# Variants of a minibinder against the Cdc25 phosphatase Ibp1

The target is the Cdc25 phosphatase Ibp1 from Dimargaritaceae.

Target sequence: MTSSAYITEYIDHDELARLVRDPSNVPGKDYLVIDVRTDDYAGGHIPHGLNVPAHQFRDFVPYILTNYATVPLFVVHCALSQVRGPKSARILREILADRAPTGPDAVKPQVKVLRGGITQWVQEYRNDAQLIAEFDHELWDGERDY

Starting binder sequence: SKEKKKIIRLLKILIKELEKLYKEVEKEKKDPEKLEEILKKIKEVKKKAEKLLKEVKKAKKIDIIETSYDVDLLFDEIVDVKEEFEKVLSQ

Backbone model:
């Protein structure tokens, strides 16, 4: 396999929050958040992103390449961003590297993992409707079972 | 703590979903030797998740970072099982 191993690159929540809050940044054009949570997705998510369950992620990458070809920044995360997020980010980066156009003017998208995942994001921003869609505090706080 | 409660919630989700997945795999008839292997893996992951849940509930303080890694690793194991099952279904 490739010897140019992908080293996980992270984005912290405050930097991503600034991107999401800035109306000049268009989701799906200037950045795209990809949430790879599976059975643990419900209860709130970052607005305007995609939920692509981790077990389907590799098969979904061709869709990303076709529909988000010019996006310069992908932010991948799961619940905690320890395993599923970094693994999915590596898959995306490897496929992008195999298909990246050559030349000095080619757009080379960045793939970053949101440090702390959605769990830290909710901890920071649970009261901010610009940053969390479909928030369910009872589900999130464990007051109601899934 | 809120972080501890969150970890417990994730472990309960994982265990419930492993129980559902076990029932789904049991119903499938294709490739019985592979399905038996998948069922065994589901049982192993569930046992790990139940052990961690018991440990977290019993501890007064936990290492949030280390425990979060362990939880996310368990979710990755179920991801692998789901990928294997989908391959059987696509035959």
């Amino acid at each position: 396999m490739t010897s140019s191993a992908y080293i996980t690159e992270y984005i912290d929540h405050d930097e991503l929050a600034r991107l999401v809050r800035d109306p000049s940044n268009v989701p799906g054009k200037d950045y795209l958040v990809i949430d790879v949570r599976t059975d643990d997705y419900a209860g709130g998510h970052i607005p305007h992103g995609l939920n692509v369950p981790a077990h389907q992620f590799r098969d979904f990458v061709p869709y990303i390449l076709t529909n988000y070809a010019t996006v310069p920044l992908f932010v991948v995360h799961c619940a905690l961003s320890q395993v599923r997020g970094p693994k999915s980010a590596r898959i995306l980066r490897e496929i992008l590297a195999d298909r990246a156009p050559t030349g000095p003017d080619a757009v080379k998208p960045q793939v970053k993992v949101l440090r702390g995942g959605i769990t830290q994001w909710v901890q920071e921003y649970r009261n901010d409707a610009q940053l969390i869609a479909e928030f369910d505090h009872e589900l999130w706080d464990g007051e109601r079972d899934y | 703590s809120k972080e501890k409660k969150k970890i417990i919630r994730l472990l309960k989700i994982l265990i419930k979903e492993l129980e559902k997945l076990y029932k789904e795999v049991e119903k499938e008839k294709k490739d019985p030797e592979k399905l038996e292997e998948i069922l065994k893996k589901i049982k192993e992951v569930k046992k790990k998740a139940e052990k961690l849940l018991k440990e977290v509930k019993k501890a007064k303080k936990i290492d949030i970072i280390e425990t979060s890694y362990d939880v996310d690793l368990l979710f990755d194991e179920i991801v692998d099982v789901k990928e294997e099952f989908e391959k059987v279904l696509s035959q």

All structures and binding outcomes described here are computed predictions, not measurements.

## Around the target's Leu80 and Asp40

There is reason to expect that the first change to the binder, Ser68→Ala, makes binding neither stronger nor weaker. Ser68, in helix 3, rests against the target's Leu80, whereas alanine only grazes Leu80 and Gln82. The hydroxyl thus seems to contribute little. The starting design remains the reference, meaning the best design so far, on which each trial is built.

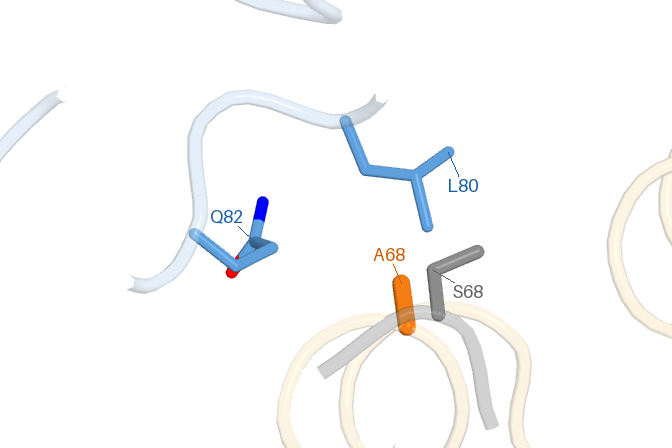
Ser68→Ala, with the old side chain in gray, the new one in orange, and the target's Leu80 and Gln82 in blue. Throughout, dashed lines are the polar contacts of just the one model drawn; some don't hold up in repeat predictions, and the text doesn't count them.

After Ile13→Asp, the binder is predicted to bind far more loosely. Ile13, in helix 1, lies against the target's Asp40 and Tyr146, and the variant cannot be placed reliably on the target. Aspartate presumably removes nonpolar packing while bringing a negative charge to an acidic surface. Ile13 stays.

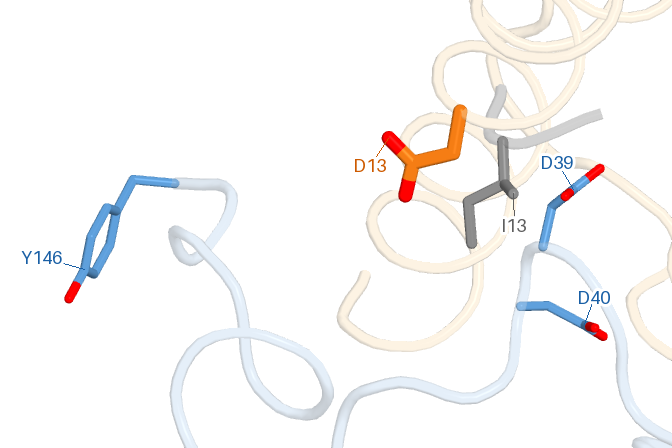
Ile13→Asp, with the target's Asp39, Asp40 and Tyr146.

Predicted binding by the Glu3→Tyr/Leu10→Phe variant resembles that of the reference. In helix 1, Phe10 keeps leucine's contacts with the target's Ala79 and Leu80 and also reaches Asp40, while Tyr3 gives up a faint contact with the target's Gln123. Position 10 appears to have room for a ring, but neither change is carried forward.

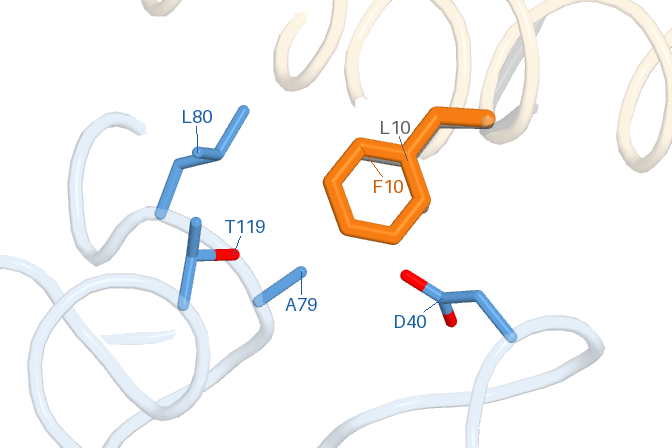
Leu10→Phe, with the target's Asp40, Ala79, Leu80 and Thr119.

Against the reference, Ile7→Phe is predicted to win on binding. Isoleucine at this helix 1 position makes no lasting contact, but phenylalanine reaches the target's Leu80. The larger side chain probably helps to bury that hydrophobic loop residue. This variant becomes the reference.

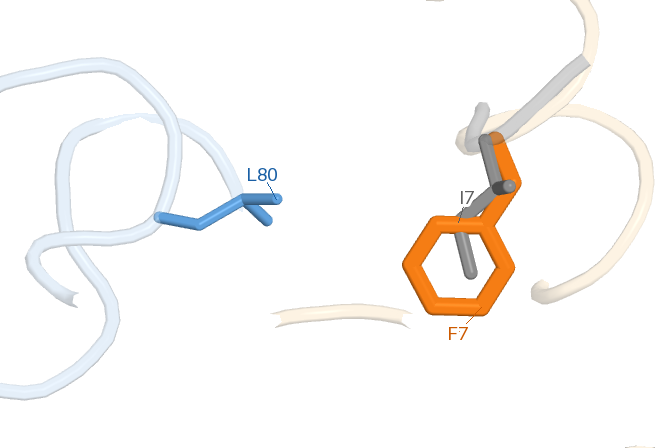
Ile7→Phe, with the target's Leu80.

Ile13→Lys/Asp80→Glu is expected to make binding much weaker. In the reference, Ile13 meets the target's Asp39, Asp40 and Tyr146, and the binder's Asp80, in helix 3, forms a salt bridge with the target's Lys87. The variant has no dependable bound structure and is discarded. The two changes cannot be separated, although the result fits the earlier suggestion that position 13 needs nonpolar packing.

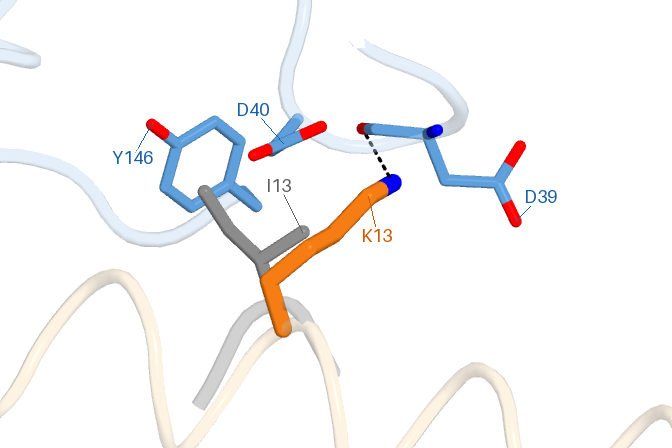
Ile13→Lys, with the target's Asp39, Asp40 and Tyr146.

After Lys6→Ile, the binder is predicted to bind more tightly. Lys6, in helix 1, touches the target's Thr119 and hydrogen-bonds to its Gln123; isoleucine keeps only the Thr119 contact. A compact nonpolar group may suit the threonine better than a flexible charged one, though the contacts alone do not explain the gain. Ile6 joins Phe7 in the reference.

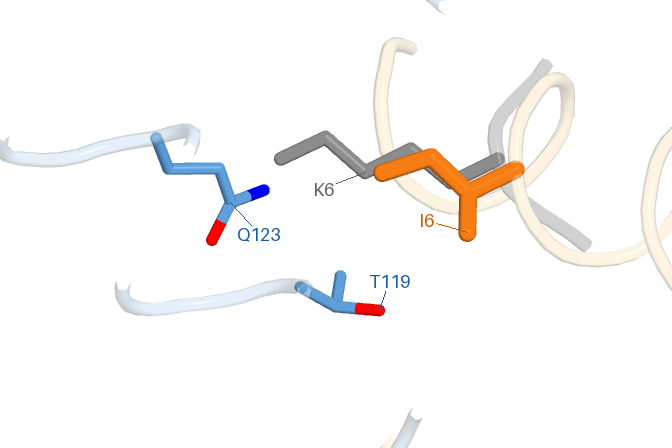
Lys6→Ile, with the target's Thr119 and Gln123.

Computed binding by the Phe75→Ile variant falls far behind that of the reference. The ring of Phe75, in helix 3, lies against the target's Asp40 and Arg84, and with isoleucine no convincing complex emerges. Hydrophobicity alone seems insufficient, perhaps because an aromatic face pairs with arginine as a short aliphatic group cannot. Phe75 is retained.

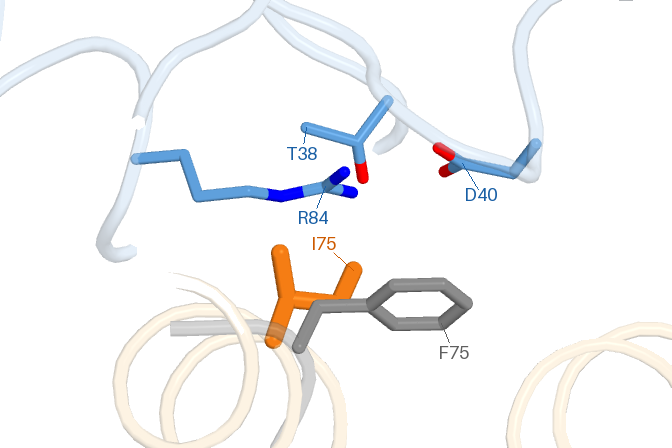
Phe75→Ile, superimposed on the earlier design's pose, with the target's Thr38, Asp40 and Arg84.

Against the reference, Glu3→Asn is expected to tie on binding. Both side chains, near the start of helix 1, merely brush the target's Gln123, so the charge at this peripheral site appears unimportant. The reference keeps Glu3.

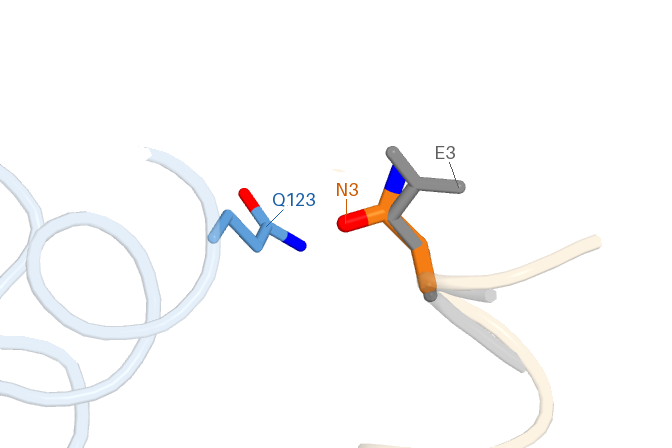
Glu3→Asn, with the target's Gln123.

## Around the target's Asp39 and His55

There is reason to expect that Glu17→Met leaves binding much as it is. Glu17, in helix 1, sits against the target's Asp39 despite their shared negative charge. Methionine preserves the contact without the repulsion, but the binder's Leu10 and Ile13 lose touch with the target's Asp40 and Asp39, respectively. These effects may cancel, and the change is not kept.

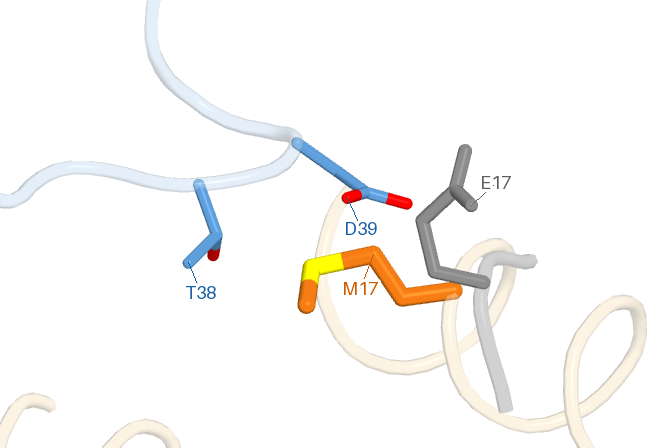
Glu17→Met, with the target's Thr38 and Asp39.

After Lys82→Tyr, the binder is predicted to bind more tightly. Lys82, in helix 3, forms a salt bridge with the target's Asp39 and leans on its His55. Tyrosine keeps only the histidine contact, where an aromatic ring may fit better. Elsewhere some contacts lapse and others form: notably, the binder's Lys20 takes over the bridge to Asp39, and its Glu17 hydrogen-bonds to the target's Thr38. The benefit may therefore be partly indirect. Tyr82 enters the reference.

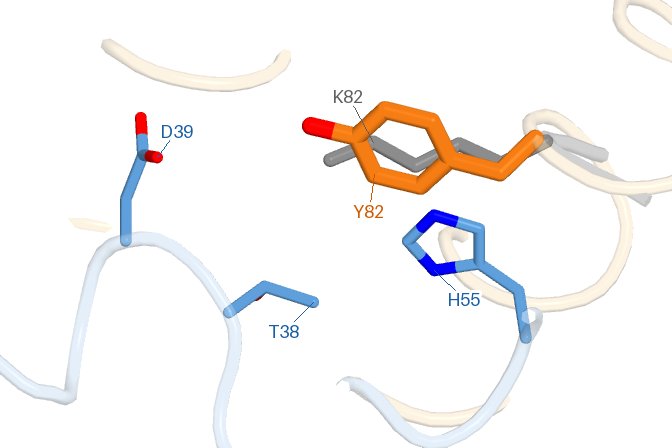
Lys82→Tyr, with the target's Thr38, Asp39 and His55.

Modelled binding by the Tyr69→His/Tyr82→Thr variant trails that of the reference by a wide margin. In helix 3, Tyr69 covers the target's Val83, whereas histidine only skims Gln82 and Val83. Thr82 still meets the target's His55, but the binder's Glu17, Lys20 and Glu86 lose their polar links to the target's Thr38, Asp39 and His55, respectively. Either smaller side chain could be responsible, and both tyrosines stay.

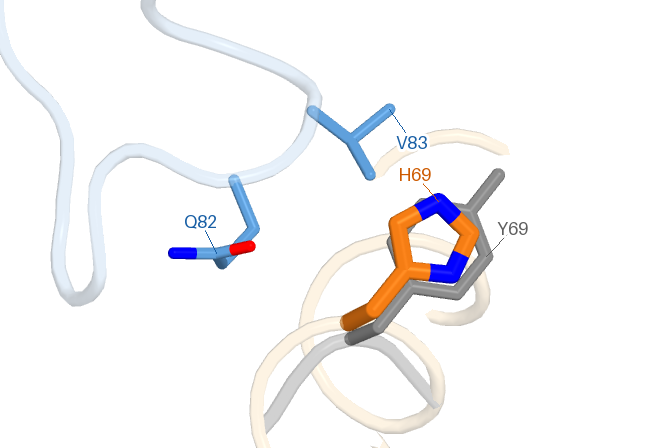
Tyr69→His, with the target's Gln82 and Val83.

## The target's Ala79 to Lys87 segment and its surroundings

Against the reference, Leu10→Ile is predicted to lose heavily on binding. Leu10 fits against the target's Ala79 and Leu80, and its isomer yields no trustworthy binding arrangement. Since the two are equal in size, shape is the probable cause: isoleucine branches at the β-carbon, next to the helix backbone. Leu10 is retained.

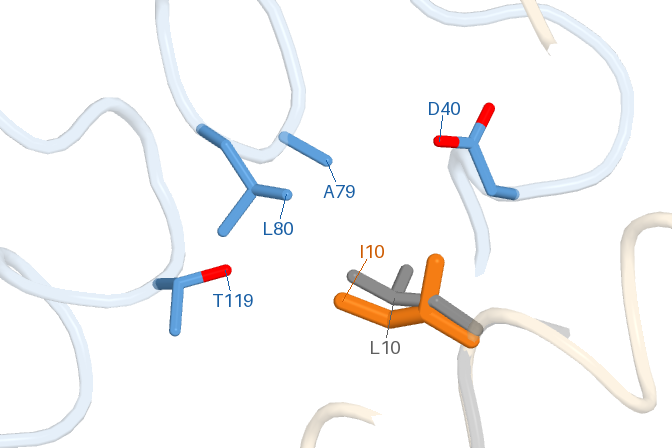
Leu10→Ile, with the target's Asp40, Ala79, Leu80 and Thr119.

There is reason to expect that Asp76→Tyr/Ile78→Leu, both in helix 3, makes binding stronger. Asp76 touches the target's Val83 and forms a salt bridge with its Lys87; tyrosine instead spreads across Val83, Arg84 and Lys87. Leu78 just reaches the target's Thr38, where isoleucine has no persistent contact. Broader packing by the ring is a plausible explanation, but neither change is tested alone. Both pass into the reference.

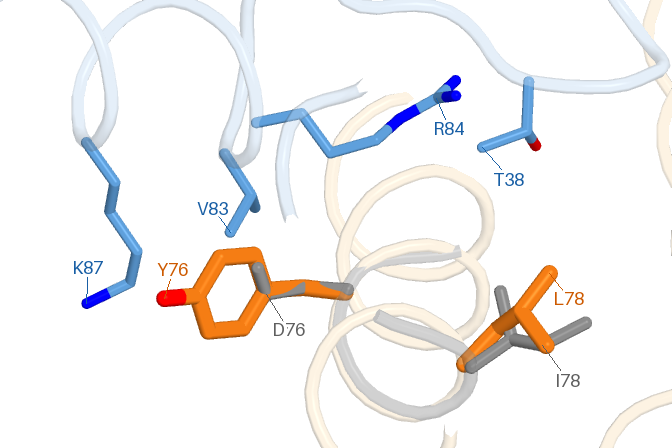
Asp76→Tyr/Ile78→Leu, with the target's Thr38, Val83, Arg84 and Lys87.

After Lys5→Gly, the binder is expected to bind much more loosely. Lys5 has no stable contact with the target, and glycine makes only a glancing one with the target's Glu143, so direct contacts explain little. The binder's Glu17 loses its hydrogen bonds to the target's Thr38 and Asp39, although polar links appear elsewhere. Glycine favors helices poorly and may unsettle helix 1. The change is rejected.

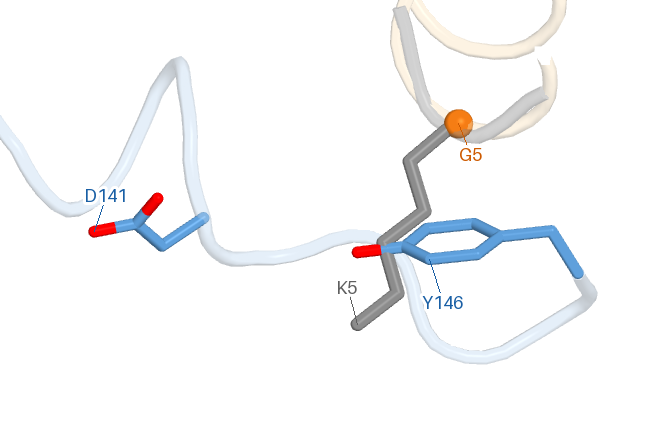
Lys5→Gly, with the target's Asp141 and Tyr146.

Predicted binding by the Asp72→Lys variant falls far short of that of the reference. Asp72, in helix 3, hydrogen-bonds to the backbone of the target's Gln82, Val83 and Arg84 and forms a salt bridge with Arg84. Its carboxylate plausibly sits in this loop much as a phosphate would. Lysine reverses the charge and cannot accept those bonds, which may be why no reliable complex is found. Asp72 stays.

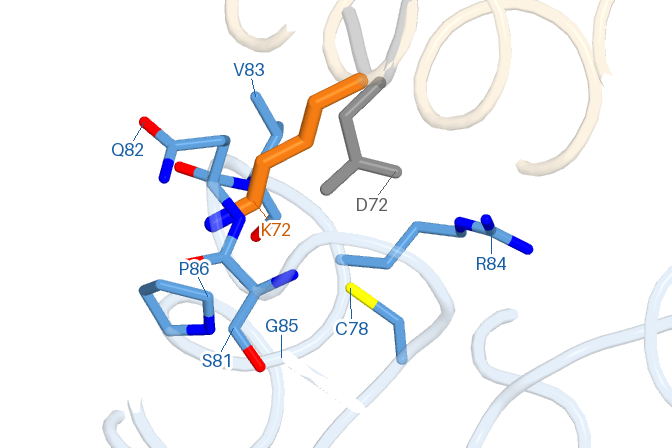
Asp72→Lys, superimposed on the earlier design's pose, with target residues including Cys78, Ser81, Gln82, Val83 and Arg84.

Against the reference, Val79→Glu is predicted to lose badly on binding. Val79, in helix 3, nestles among the target's Ala54, His55 and Arg84. Glutamate gives up the Arg84 contact and gains hydrogen bonds to the target's Thr38 and His55, while the binder's Glu17 loses its own to Thr38 and Asp39. The new bonds probably fail to repay the cost of burying a charge. Valine is kept.

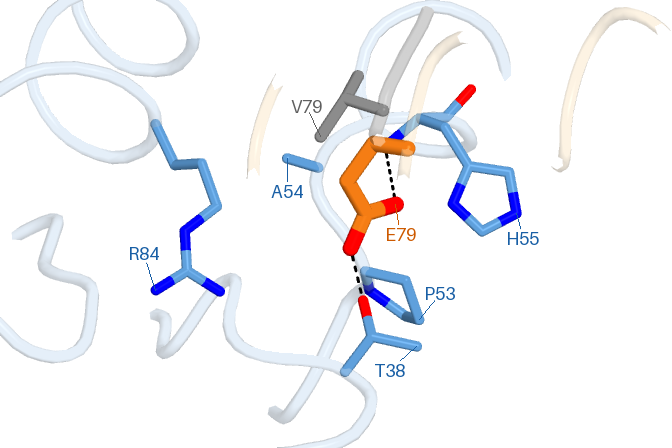
Val79→Glu, with the target's Thr38, Pro53, Ala54, His55 and Arg84.

Leu10→Val is expected to weaken binding greatly. Leucine's packing against the target's Ala79 and Leu80 gives way to an uncertain placement of the whole binder. Valine is β-branched like isoleucine, and shorter, which supports the inference that shape matters here. The reference is unchanged.

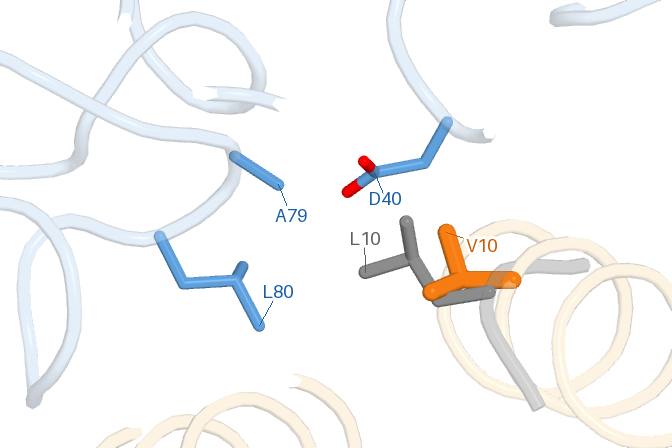
Leu10→Val, with the target's Asp40, Ala79 and Leu80.

After Leu10→Thr, the binder is predicted to bind far more loosely. Threonine would bring a hydroxyl to the target's nonpolar Ala79 and Leu80, and again no credible complex results, so leucine stays. Isoleucine, valine and threonine all branch at the β-carbon, whereas leucine and the apparently tolerated phenylalanine branch farther out. The site thus seems to need bulk held away from the backbone.

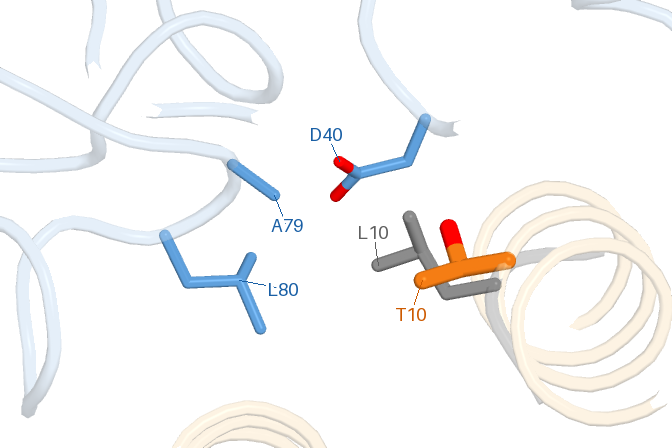
Leu10→Thr, with the target's Asp40, Ala79 and Leu80.

Computed binding by the Tyr69→Phe/Asp72→Leu variant lags far behind that of the reference. No bound arrangement can be trusted, and the variant is dropped. Phenylalanine retains the ring with which Tyr69 meets the target's Val83, whereas leucine cannot reproduce Asp72's bonds to the target's backbone or its salt bridge with Arg84. Loss of the carboxylate is the likelier cause, in keeping with Asp72→Lys, though this trial does not isolate it.

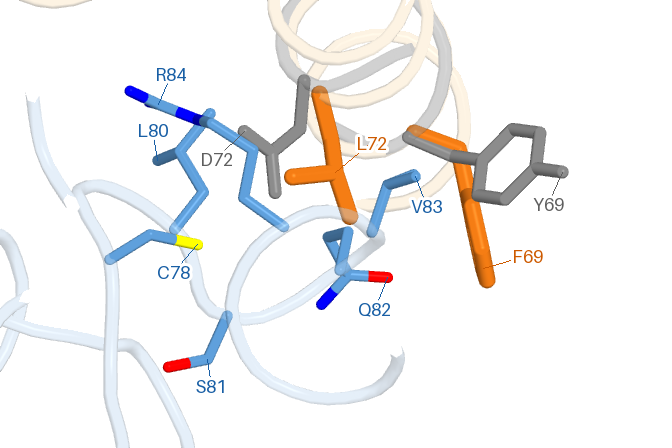
Tyr69→Phe/Asp72→Leu, superimposed on the earlier design's pose, with target residues including Leu80, Gln82, Val83 and Arg84.

## The interface as a whole

The best design overall carries Lys6→Ile/Ile7→Phe/Asp76→Tyr/Ile78→Leu/Lys82→Tyr. It is predicted to bind far better than the starting design, and its interface is modelled with confidence.

Final binder sequence: SKEKKIFIRLLKILIKELEKLYKEVEKEKKDPEKLEEILKKIKEVKKKAEKLLKEVKKAKKIDIIETSYDVDLLFYELVDVYEEFEKVLSQ

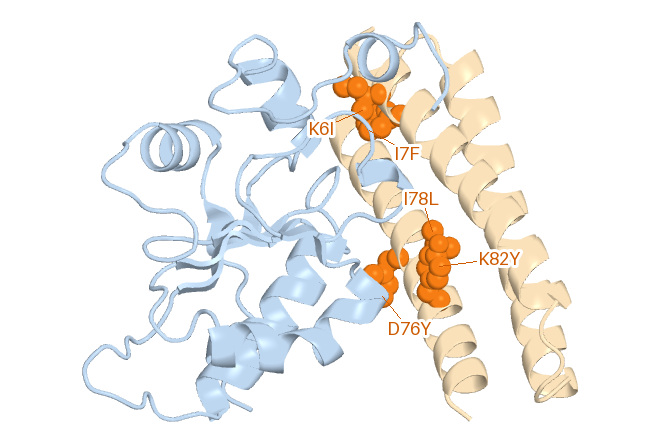
The final complex, with the target in pale blue, the binder in pale orange, and side chains that differ from the start as orange spheres.

The predictions favor a binder that surrounds a charged anchor with nonpolar and aromatic packing from helices 1 and 3. The anchor is the binder's Asp72, whose carboxylate engages the target's backbone from Gln82 to Arg84. Helix 3 also does best with an aromatic ring at position 75 against the target's Asp40 and Arg84, a small nonpolar residue at 79 against Ala54 and His55, and tyrosine at 82 against His55. The binder's Tyr69, Tyr76 and Leu78 belong to the favored arrangement too, although the evidence for them comes only from paired changes.

On helix 1, the predictions favor isoleucine at position 6 beside the target's Thr119, phenylalanine at 7 and leucine at 10 around its Leu80, and isoleucine at 13 against its Asp40 and Tyr146. Binder positions 3, 17 and 68 tolerate the changes tried, without evident gain. The predictions argue against β-branched residues at binder position 10, charges at 13 or 79, loss of the ring at 75 or the carboxylate at 72, and glycine at 5, even though the lysine it replaces makes no lasting contact with the target.